The surface of this helix-turn-helix protein from Sphingomonas aurantiaca poses a problem of mixed chemistry. Methionines, leucines and isoleucines lie among lysines, arginines and a few acids, so a binder has to cover greasy patches while accommodating the charges beside them. The structures and binding effects that follow may be plausible, but all are computed and none is measured.

The target's sequence is: MPNERPPTKKEMDAKLGMDTEAPTQQQIAKLLGCSARHIGSLIAAGHLTKGGDMRRLITEWVEYQIGLRREGKSRG

The starting design, an 87-residue minibinder, is: SYSEKVLEILLEILTIRIQKIFMDVLEESGYKGDRELREKIREKIREFGRKFYKENIDFFKEHNISLNRFIEGLEKELEKIIDKYLN

In silico complex, binder last:
């Protein structure tokens, strides 16, 4: 067999119909189940990194949400 | 092996979906971190995994990744998230 290399993350994104490297605010909002306006406010407040990839943004969002809970500021 | 390397890359990408499902269950069921919550999250991840596998069956067959191996991988990534945030 010729030497085969696994696909890169970018190639795998393309194969799976995913766009995780440069998401728009609309794409981020769709993933997170909230409005693009809310994503904009989280970026403005410094909770999400402007221009971040999807992996960074989801991690930041999870940590923000968990942090609210630990401070007694849960969503519910 | 080739199949294991492909799976590793896929799981890195799918961590995005795992984290979202994790948070959805927490928002729905509360943040107590008890056994019932953790089992609910595990069930949702397995459900996601089966659906994703079926929706992308040609990809998994091309790269010789079984459903059981894929689910094991998802569960291993989920346990890291549970350990980080619920312990």
């Amino acid at each position: 067999m010729p030497n085969e290399r696994p696909p890169t993350k970018k190639e795998m994104d393309a194969k799976l119909g995913m766009d995780t490297e440069a998401p728009t605010q609309q794409q981020i909002a769709k993933l997170l189940g909230c409005s693009a306006r809310h994503i904009g406010s989280l970026i403005a407040a410094g909770h999400l990194t402007k221009g971040g990839d999807m992996r960074r943004l989801i991690t930041e969002w999870v940590e923000y949400q968990i942090g609210l809970r630990r401070e007694g500021k849960s969503r519910g | 092996s080739y199949s294991e390397k492909v799976l590793e890359i896929l799981l890195e990408i799918l961590t995005i979906r795992i984290q979202k499902i994790f948070m959805d269950v927490l928002e729905e069921s509360g943040y107590k971190g008890d056994r019932e919550l953790r089992e609910k999250i595990r069930e949702k991840i397995r459900e996601f995994g089966r659906k994703f596998y079926k929706e992308n069956i040609d990809f998994f067959k091309e790269h010789n990744i079984s459903l059981n191996r894929f689910i094991e991988g998802l569960e291993k990534e989920l346990e890291k998230i549970i350990d980080k945030y619920l312990n």

The binder lays its first helix along the site, with support from the second and third. Each mutant is built from, and compared with, the best design so far, called the reference, which at first is the starting design. Mutations are always in the binder, and the residues they contact belong to the target.

The first mutation is F59L, in the second helix, where Phe59 rests against the target's Met12 and Leu16. It is predicted to boost binding, and the mutant becomes the reference. Leu59 keeps Met12, while the binder's Ile13 picks up Asp13 and Leu16. The smaller side chain may let the first helix settle closer.

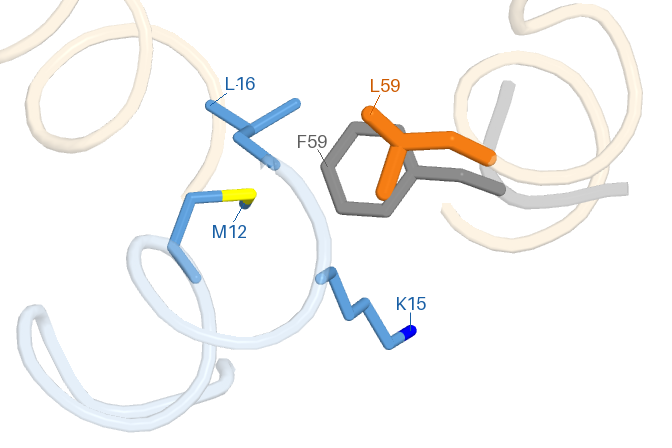
F59L beside the target's Met12, Lys15 and Leu16, with the old side chain gray, the new one orange and target residues blue. Only one of the repeated predictions is pictured each time, with dashes for its possible hydrogen bonds; the discussion ignores those that don't recur across predictions.

E12Q, M23F, Y31W and E62K come together. Glu12 and Glu62 form salt bridges with the target's Lys9 and Lys15 respectively, Met23 lies against Val62, Gln65 and Ile66, and the loop residue Tyr31 covers Ile66 and Arg69. Predicted binding diminishes sharply. Trp31 keeps the tyrosine's partners and Phe23 shifts toward Trp61, but both salt bridges disappear, a plausible cause that this group cannot isolate.

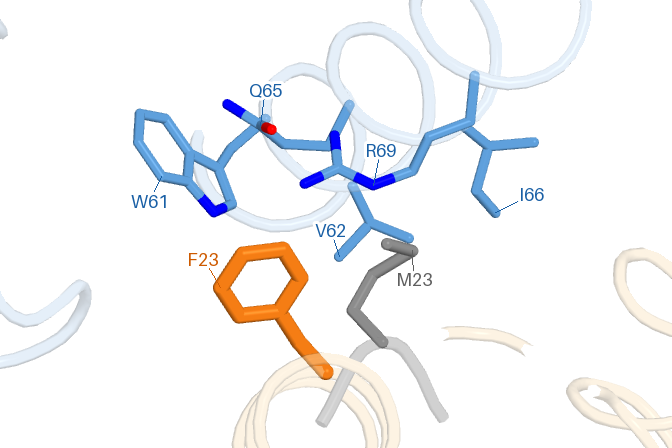
M23F with the target's Trp61, Val62, Gln65, Ile66 and Arg69.

Another mutant combines Y2R, L26F, Y31H and E62R. Tyr2 sits on the target's Glu4, Arg5 and Pro6, Leu26 grazes Ile66, Tyr31 meets Ile66 and Arg69, and Glu62 pairs with Lys15. The set is predicted to diminish binding greatly and yields no reliable bound structure. Placing arginine opposite Lys15 is one suspect among several.

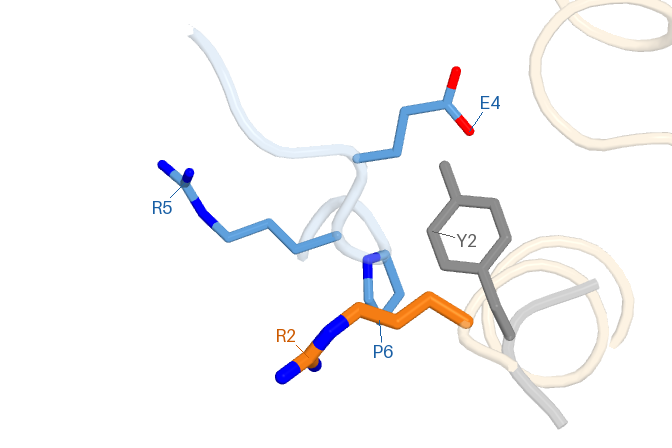
Y2R, overlaid on the reference pose, near the target's Glu4, Arg5 and Pro6.

Q19K alters a glutamine that leans on the target's Ile58 and hydrogen-bonds to Thr59. Predicted binding is essentially unchanged, so the reference stays. Lys19 makes the same contacts, although the binder's Ile13 lets go of Asp13 and Leu16. Either long side chain with a polar tip seems able to do this job.

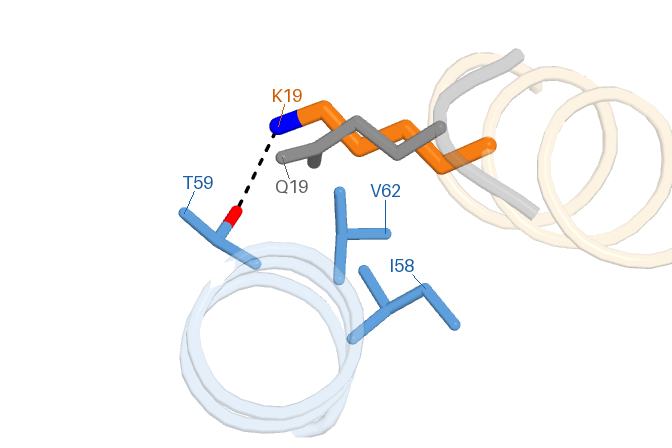
Q19K beside the target's Ile58, Thr59 and Val62.

Y2W, I16T, Q19F and M23F span the first helix. Ile16 nestles among the target's Thr20, Leu31, Met54, Arg55 and Ile58; Tyr2 covers Glu4 to Pro6, Gln19 bonds to Thr59, and Met23 meets Val62, Gln65 and Ile66. Together they are predicted to diminish binding severely. Trp2 holds its contacts, but Thr16 reaches only Met54 and Ile58, Phe19 cannot make the hydrogen bond, and Phe23 trades Ile66 for Trp61. An underfilled pocket and a lost polar contact probably contribute.

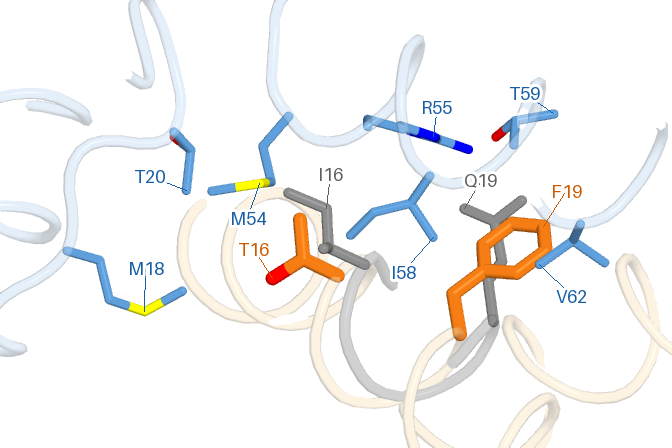
I16T and Q19F among the target's Met18, Thr20, Met54, Arg55, Ile58, Thr59 and Val62.

V6T, E12Q, F22R and L59Y replace residues that touch, in order, the target's Pro6, Lys9, Ile66 (faintly) and Met12. A steep fall in binding is predicted, with no dependable docking arrangement. The mutant gives up the Lys9 salt bridge and puts polar groups at nonpolar contacts, and either could be costly.

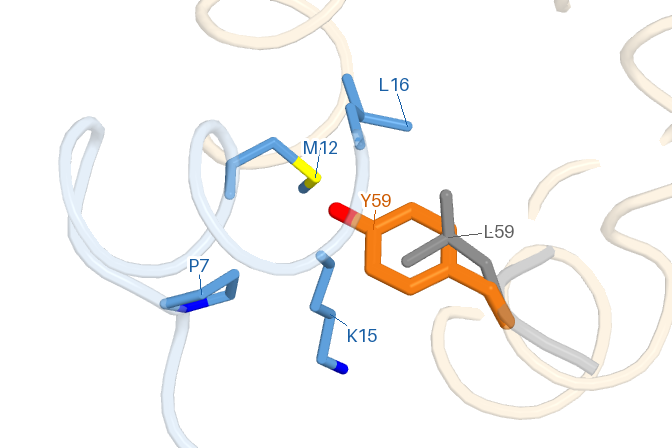
L59Y, overlaid on the reference pose, with the target's Pro7, Met12, Lys15 and Leu16.

E12I, on its own, changes the glutamate that both lies along the target's Lys9 and pairs with its charge. This is predicted to diminish binding. Ile12 still touches Lys9 and also presses on Arg55, but hydrocarbon contact apparently does not repay the lost salt bridge.

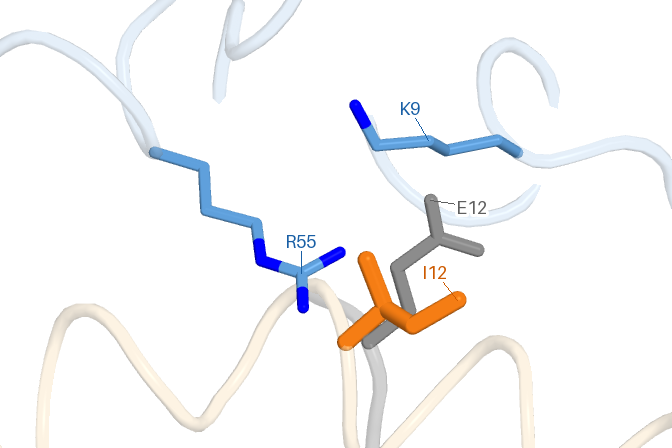
E12I between the target's Lys9 and Arg55.

L59R swaps the leucine resting on the target's Met12 for arginine. Binding is predicted to diminish drastically. Arg59 brings its positive charge close to Lys15, and the binder loses both Glu62's salt bridge to that lysine and His63's contact with Pro7. Repulsion likely outweighs a new bridge from the binder's Glu12 to Arg55.

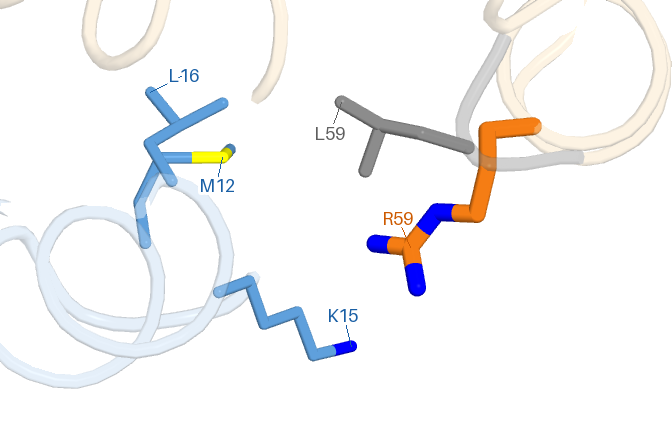
L59R near the target's Met12, Lys15 and Leu16.

In the mutant carrying Y2F, I9R, R17E and Y31F, the tyrosines being replaced cover the target's Glu4 to Pro6 and its Ile66 and Arg69. Ile9 lies on Lys9 and Met12, and Arg17 skims Leu31. The prediction is much weaker binding, without a trustworthy complex. An arginine beside the target's Lys9 could be repelled, though its effect is not separable here.

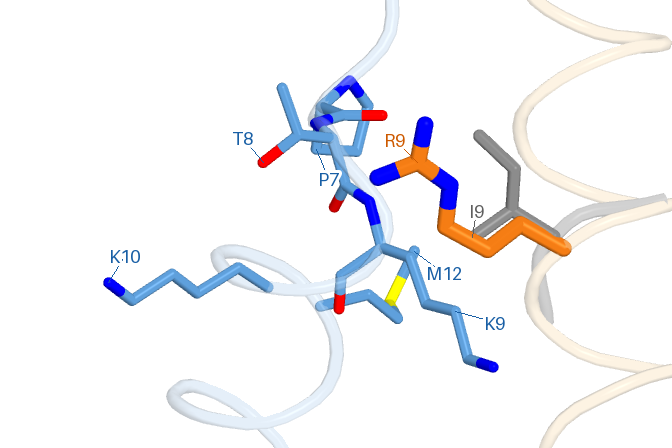
I9R, overlaid on the reference pose, with the target's Pro7, Thr8, Lys9, Lys10 and Met12.

I9K, E12K, R17K and Y31L revisit some of these positions. Ile9 and Glu12 both contact the target's Lys9, Arg17 brushes Leu31, and Tyr31 sits over Ile66 and Arg69. Predicted binding drops heavily, and the binder's placement becomes uncertain. Extra lysines facing the target's own lysine offer a reasonable explanation.

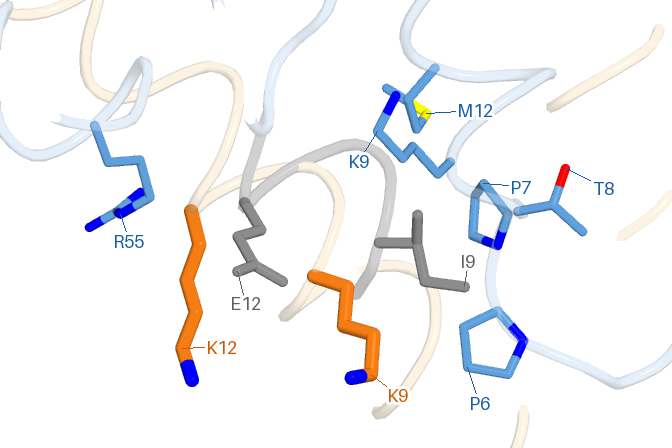
I9K and E12K with the target's Pro6, Pro7, Thr8, Lys9, Met12 and Arg55.

I9V, L10Y, Y31H and L59V mostly surround the target's Met12, which Ile9 and Leu59 contact and Leu10 just reaches; Tyr31 lies farther off, on Ile66 and Arg69. The combination is predicted to diminish binding greatly, and no convincing complex emerges. Shortening side chains while enlarging a neighbor may spoil the fit around the methionine.

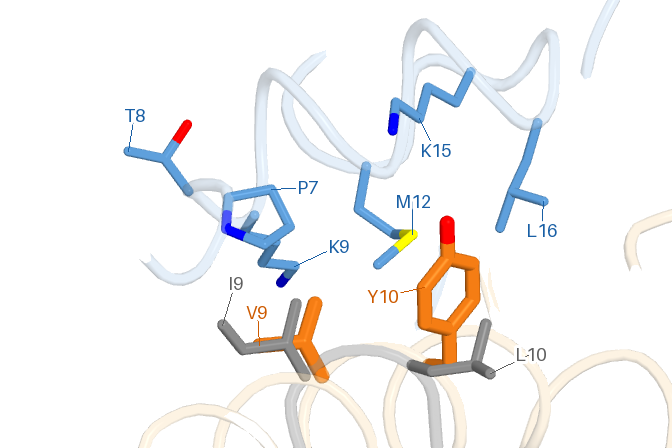
I9V and L10Y, overlaid on the reference pose, near the target's Pro7, Thr8, Lys9, Met12, Lys15 and Leu16.

I13L moves a side-chain branch at a position touching the target's Lys9, Met12, Asp13, Leu16 and Met18. A boost in binding is predicted, and this mutant takes over as the reference. Leu13 keeps all those partners except Leu16, and the binder's Glu12 now also forms a salt bridge with Arg55. Leucine's shape and its greater preference for helices may seat this segment better.

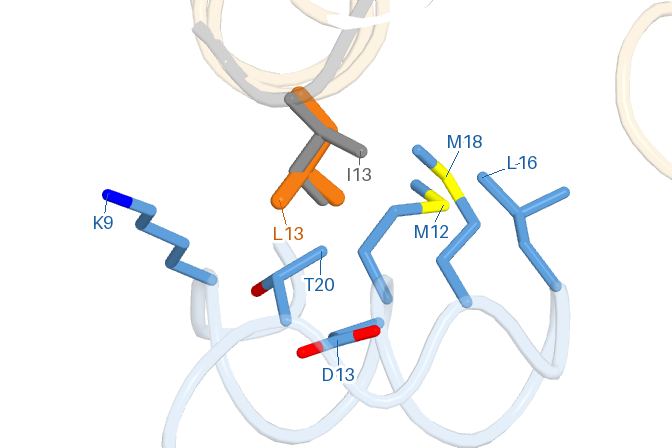
I13L among the target's Lys9, Met12, Asp13, Leu16, Met18 and Thr20.

T15V exchanges a hydroxyl for a methyl on a residue that only grazes the target's Arg55. It makes no appreciable difference to predicted binding and is not adopted. Val15 lies against Arg55, but the binder's Glu12 swaps its salt bridge there for a backbone hydrogen bond, and Glu27 loses its bridge to Arg69. Gains and losses may cancel.

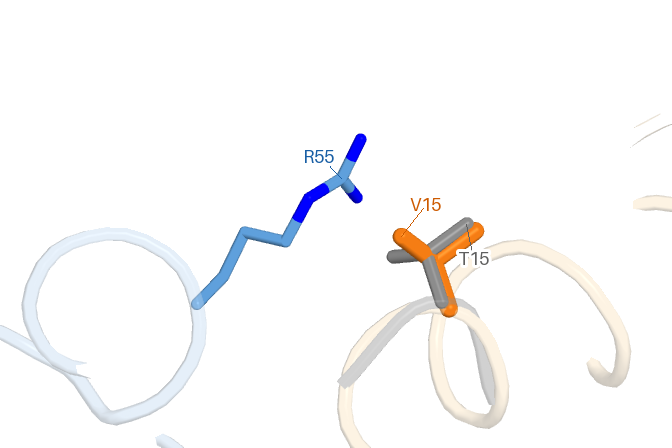
T15V next to the target's Arg55.

E12L replaces the glutamate that now bridges to both Lys9 and Arg55 of the target. The mutation is predicted to diminish binding markedly, leaving no credible bound arrangement. Like isoleucine earlier, leucine has no charge to offer these basic neighbors, which probably explains the loss.

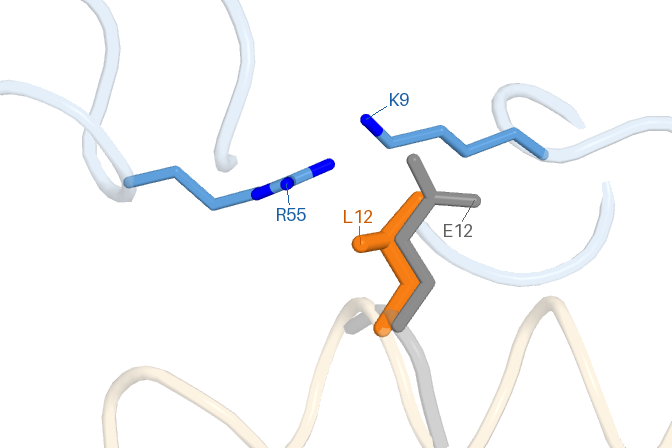
E12L, overlaid on the reference pose, between the target's Lys9 and Arg55.

T15V returns alongside M23I, E27I and R38P. Thr15 brushes the target's Arg55, Met23 contacts Trp61, Val62, Gln65 and Ile66, Glu27 pairs with Arg69, and Arg38 has no stable partner on the target. This set is predicted to boost binding, and the whole of it passes into the reference. Val15 meets Arg55, Ile23 keeps Val62 and Gln65, Ile27 lies along Gln65 and Arg69, and Pro38 stays out of contact. The binder's Lys20 gains Ile58 and a hydrogen bond to the Leu31 backbone, while Glu12 releases Arg55. Since T15V alone is neutral, the gain presumably needs at least one of the other mutations, perhaps through closer nonpolar packing.

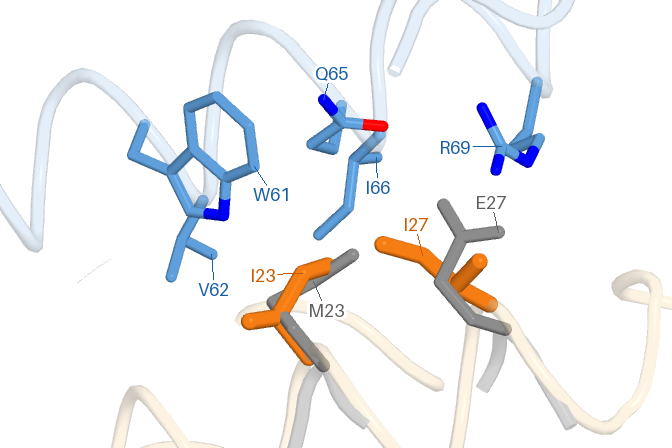
M23I and E27I against the target's Trp61, Val62, Gln65, Ile66 and Arg69.

I9M, L13K, K20M and F52W come next. Ile9 and Leu13 share the target's Lys9 and Met12, with Leu13 also reaching Asp13 and Met18; Lys20 bonds to the Leu31 backbone, and Phe52 rests on Leu16. Predicted binding is far poorer, and the complex is ill defined. A charge amid the methionines or the missing hydrogen bond could be responsible.

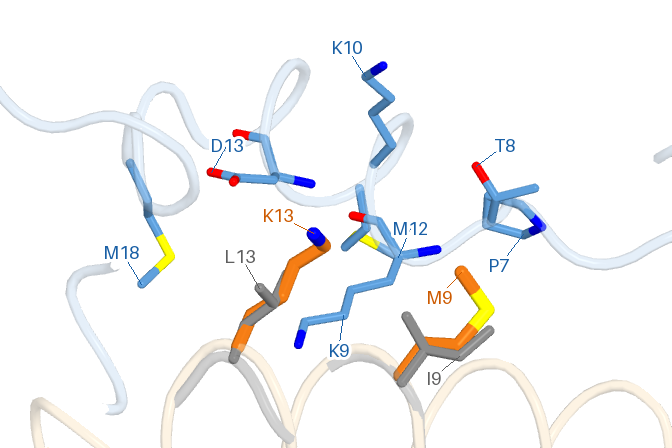
L13K and I9M, overlaid on the reference pose, with the target's Pro7, Thr8, Lys9, Lys10, Met12, Asp13 and Met18.

E12M, L14M, V15L and Y31R alter residues that contact the target's Lys9, Met18, Arg55 and Arg69, respectively. They are predicted to diminish binding strongly, with no reliable placement of the binder. The acid facing Lys9 is gone, and an arginine replaces the ring beside Arg69, so electrostatics may suffer at both spots.

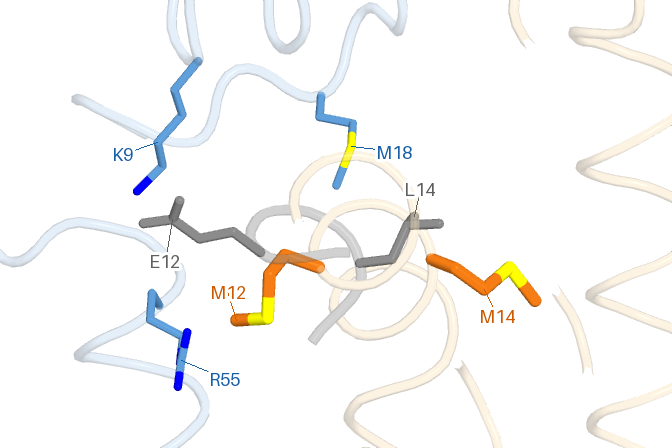
E12M and L14M, overlaid on the reference pose, near the target's Lys9, Met18 and Arg55.

E12R reverses the charge of the glutamate paired with the target's Lys9. A large loss of binding is predicted, and the bound structure cannot be settled. Arginine would stand between Lys9 and Arg55, presumably turning attraction into repulsion.

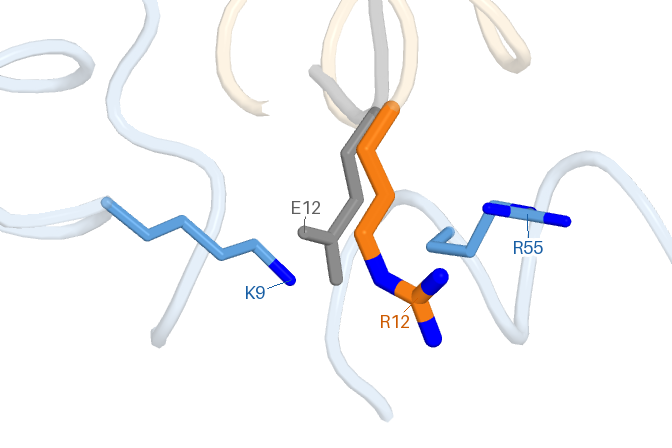
E12R, overlaid on the reference pose, with the target's Lys9 and Arg55.

The best design overall carries F59L, I13L, T15V, M23I, E27I and R38P. Its interface is modelled with confidence, and it is predicted to bind far better than the starting design.

Its sequence is: SYSEKVLEILLELLVIRIQKIFIDVLIESGYKGDRELPEKIREKIREFGRKFYKENIDLFKEHNISLNRFIEGLEKELEKIIDKYLN

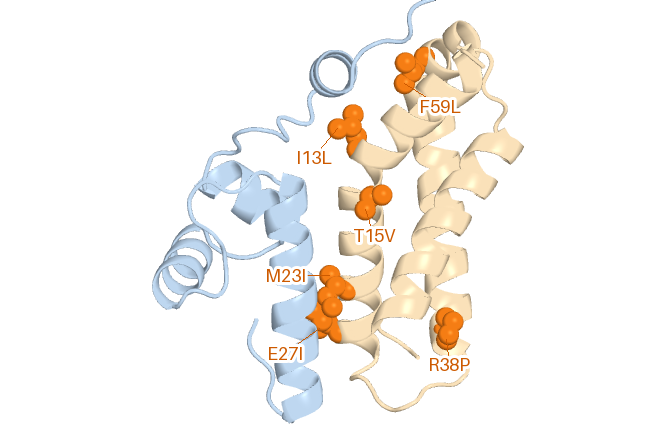
The whole final complex, with the target pale blue, the binder pale orange and side chains that differ from the start as orange spheres.

For this target, the predictions favor a largely nonpolar helical face with well-placed acids. Leucines at binder positions 13 and 59 suit the region around the target's Met12, and the glutamate at 12, paired with Lys9, has the clearest support, since every single replacement tried is predicted to diminish binding. Position 19 accepts glutamine or lysine, each bonding to Thr59. Isoleucines at 23 and 27 fit the stretch from the target's Val62 to Arg69, though they are tested only as part of a group.

Other binder residues carry the modelled interface without being tested singly. Ile9 covers Met12, Ile16 fills the pocket by Met54 and Ile58, Lys20 bonds to the Leu31 backbone, and Glu62 pairs with Lys15. Tyr2 and Tyr31 rest on Pro6 and Arg69, while the untouched Lys84 and Tyr85 engage Glu63.

The predictions argue most directly against removing the acid at binder position 12 and against positive charge at 12 or 59, near the target's Lys9, Arg55 and Lys15. More tentatively, they discourage charged or polar replacements at 9, 13 and 16, phenylalanine at 23, and reversing the charge at 62.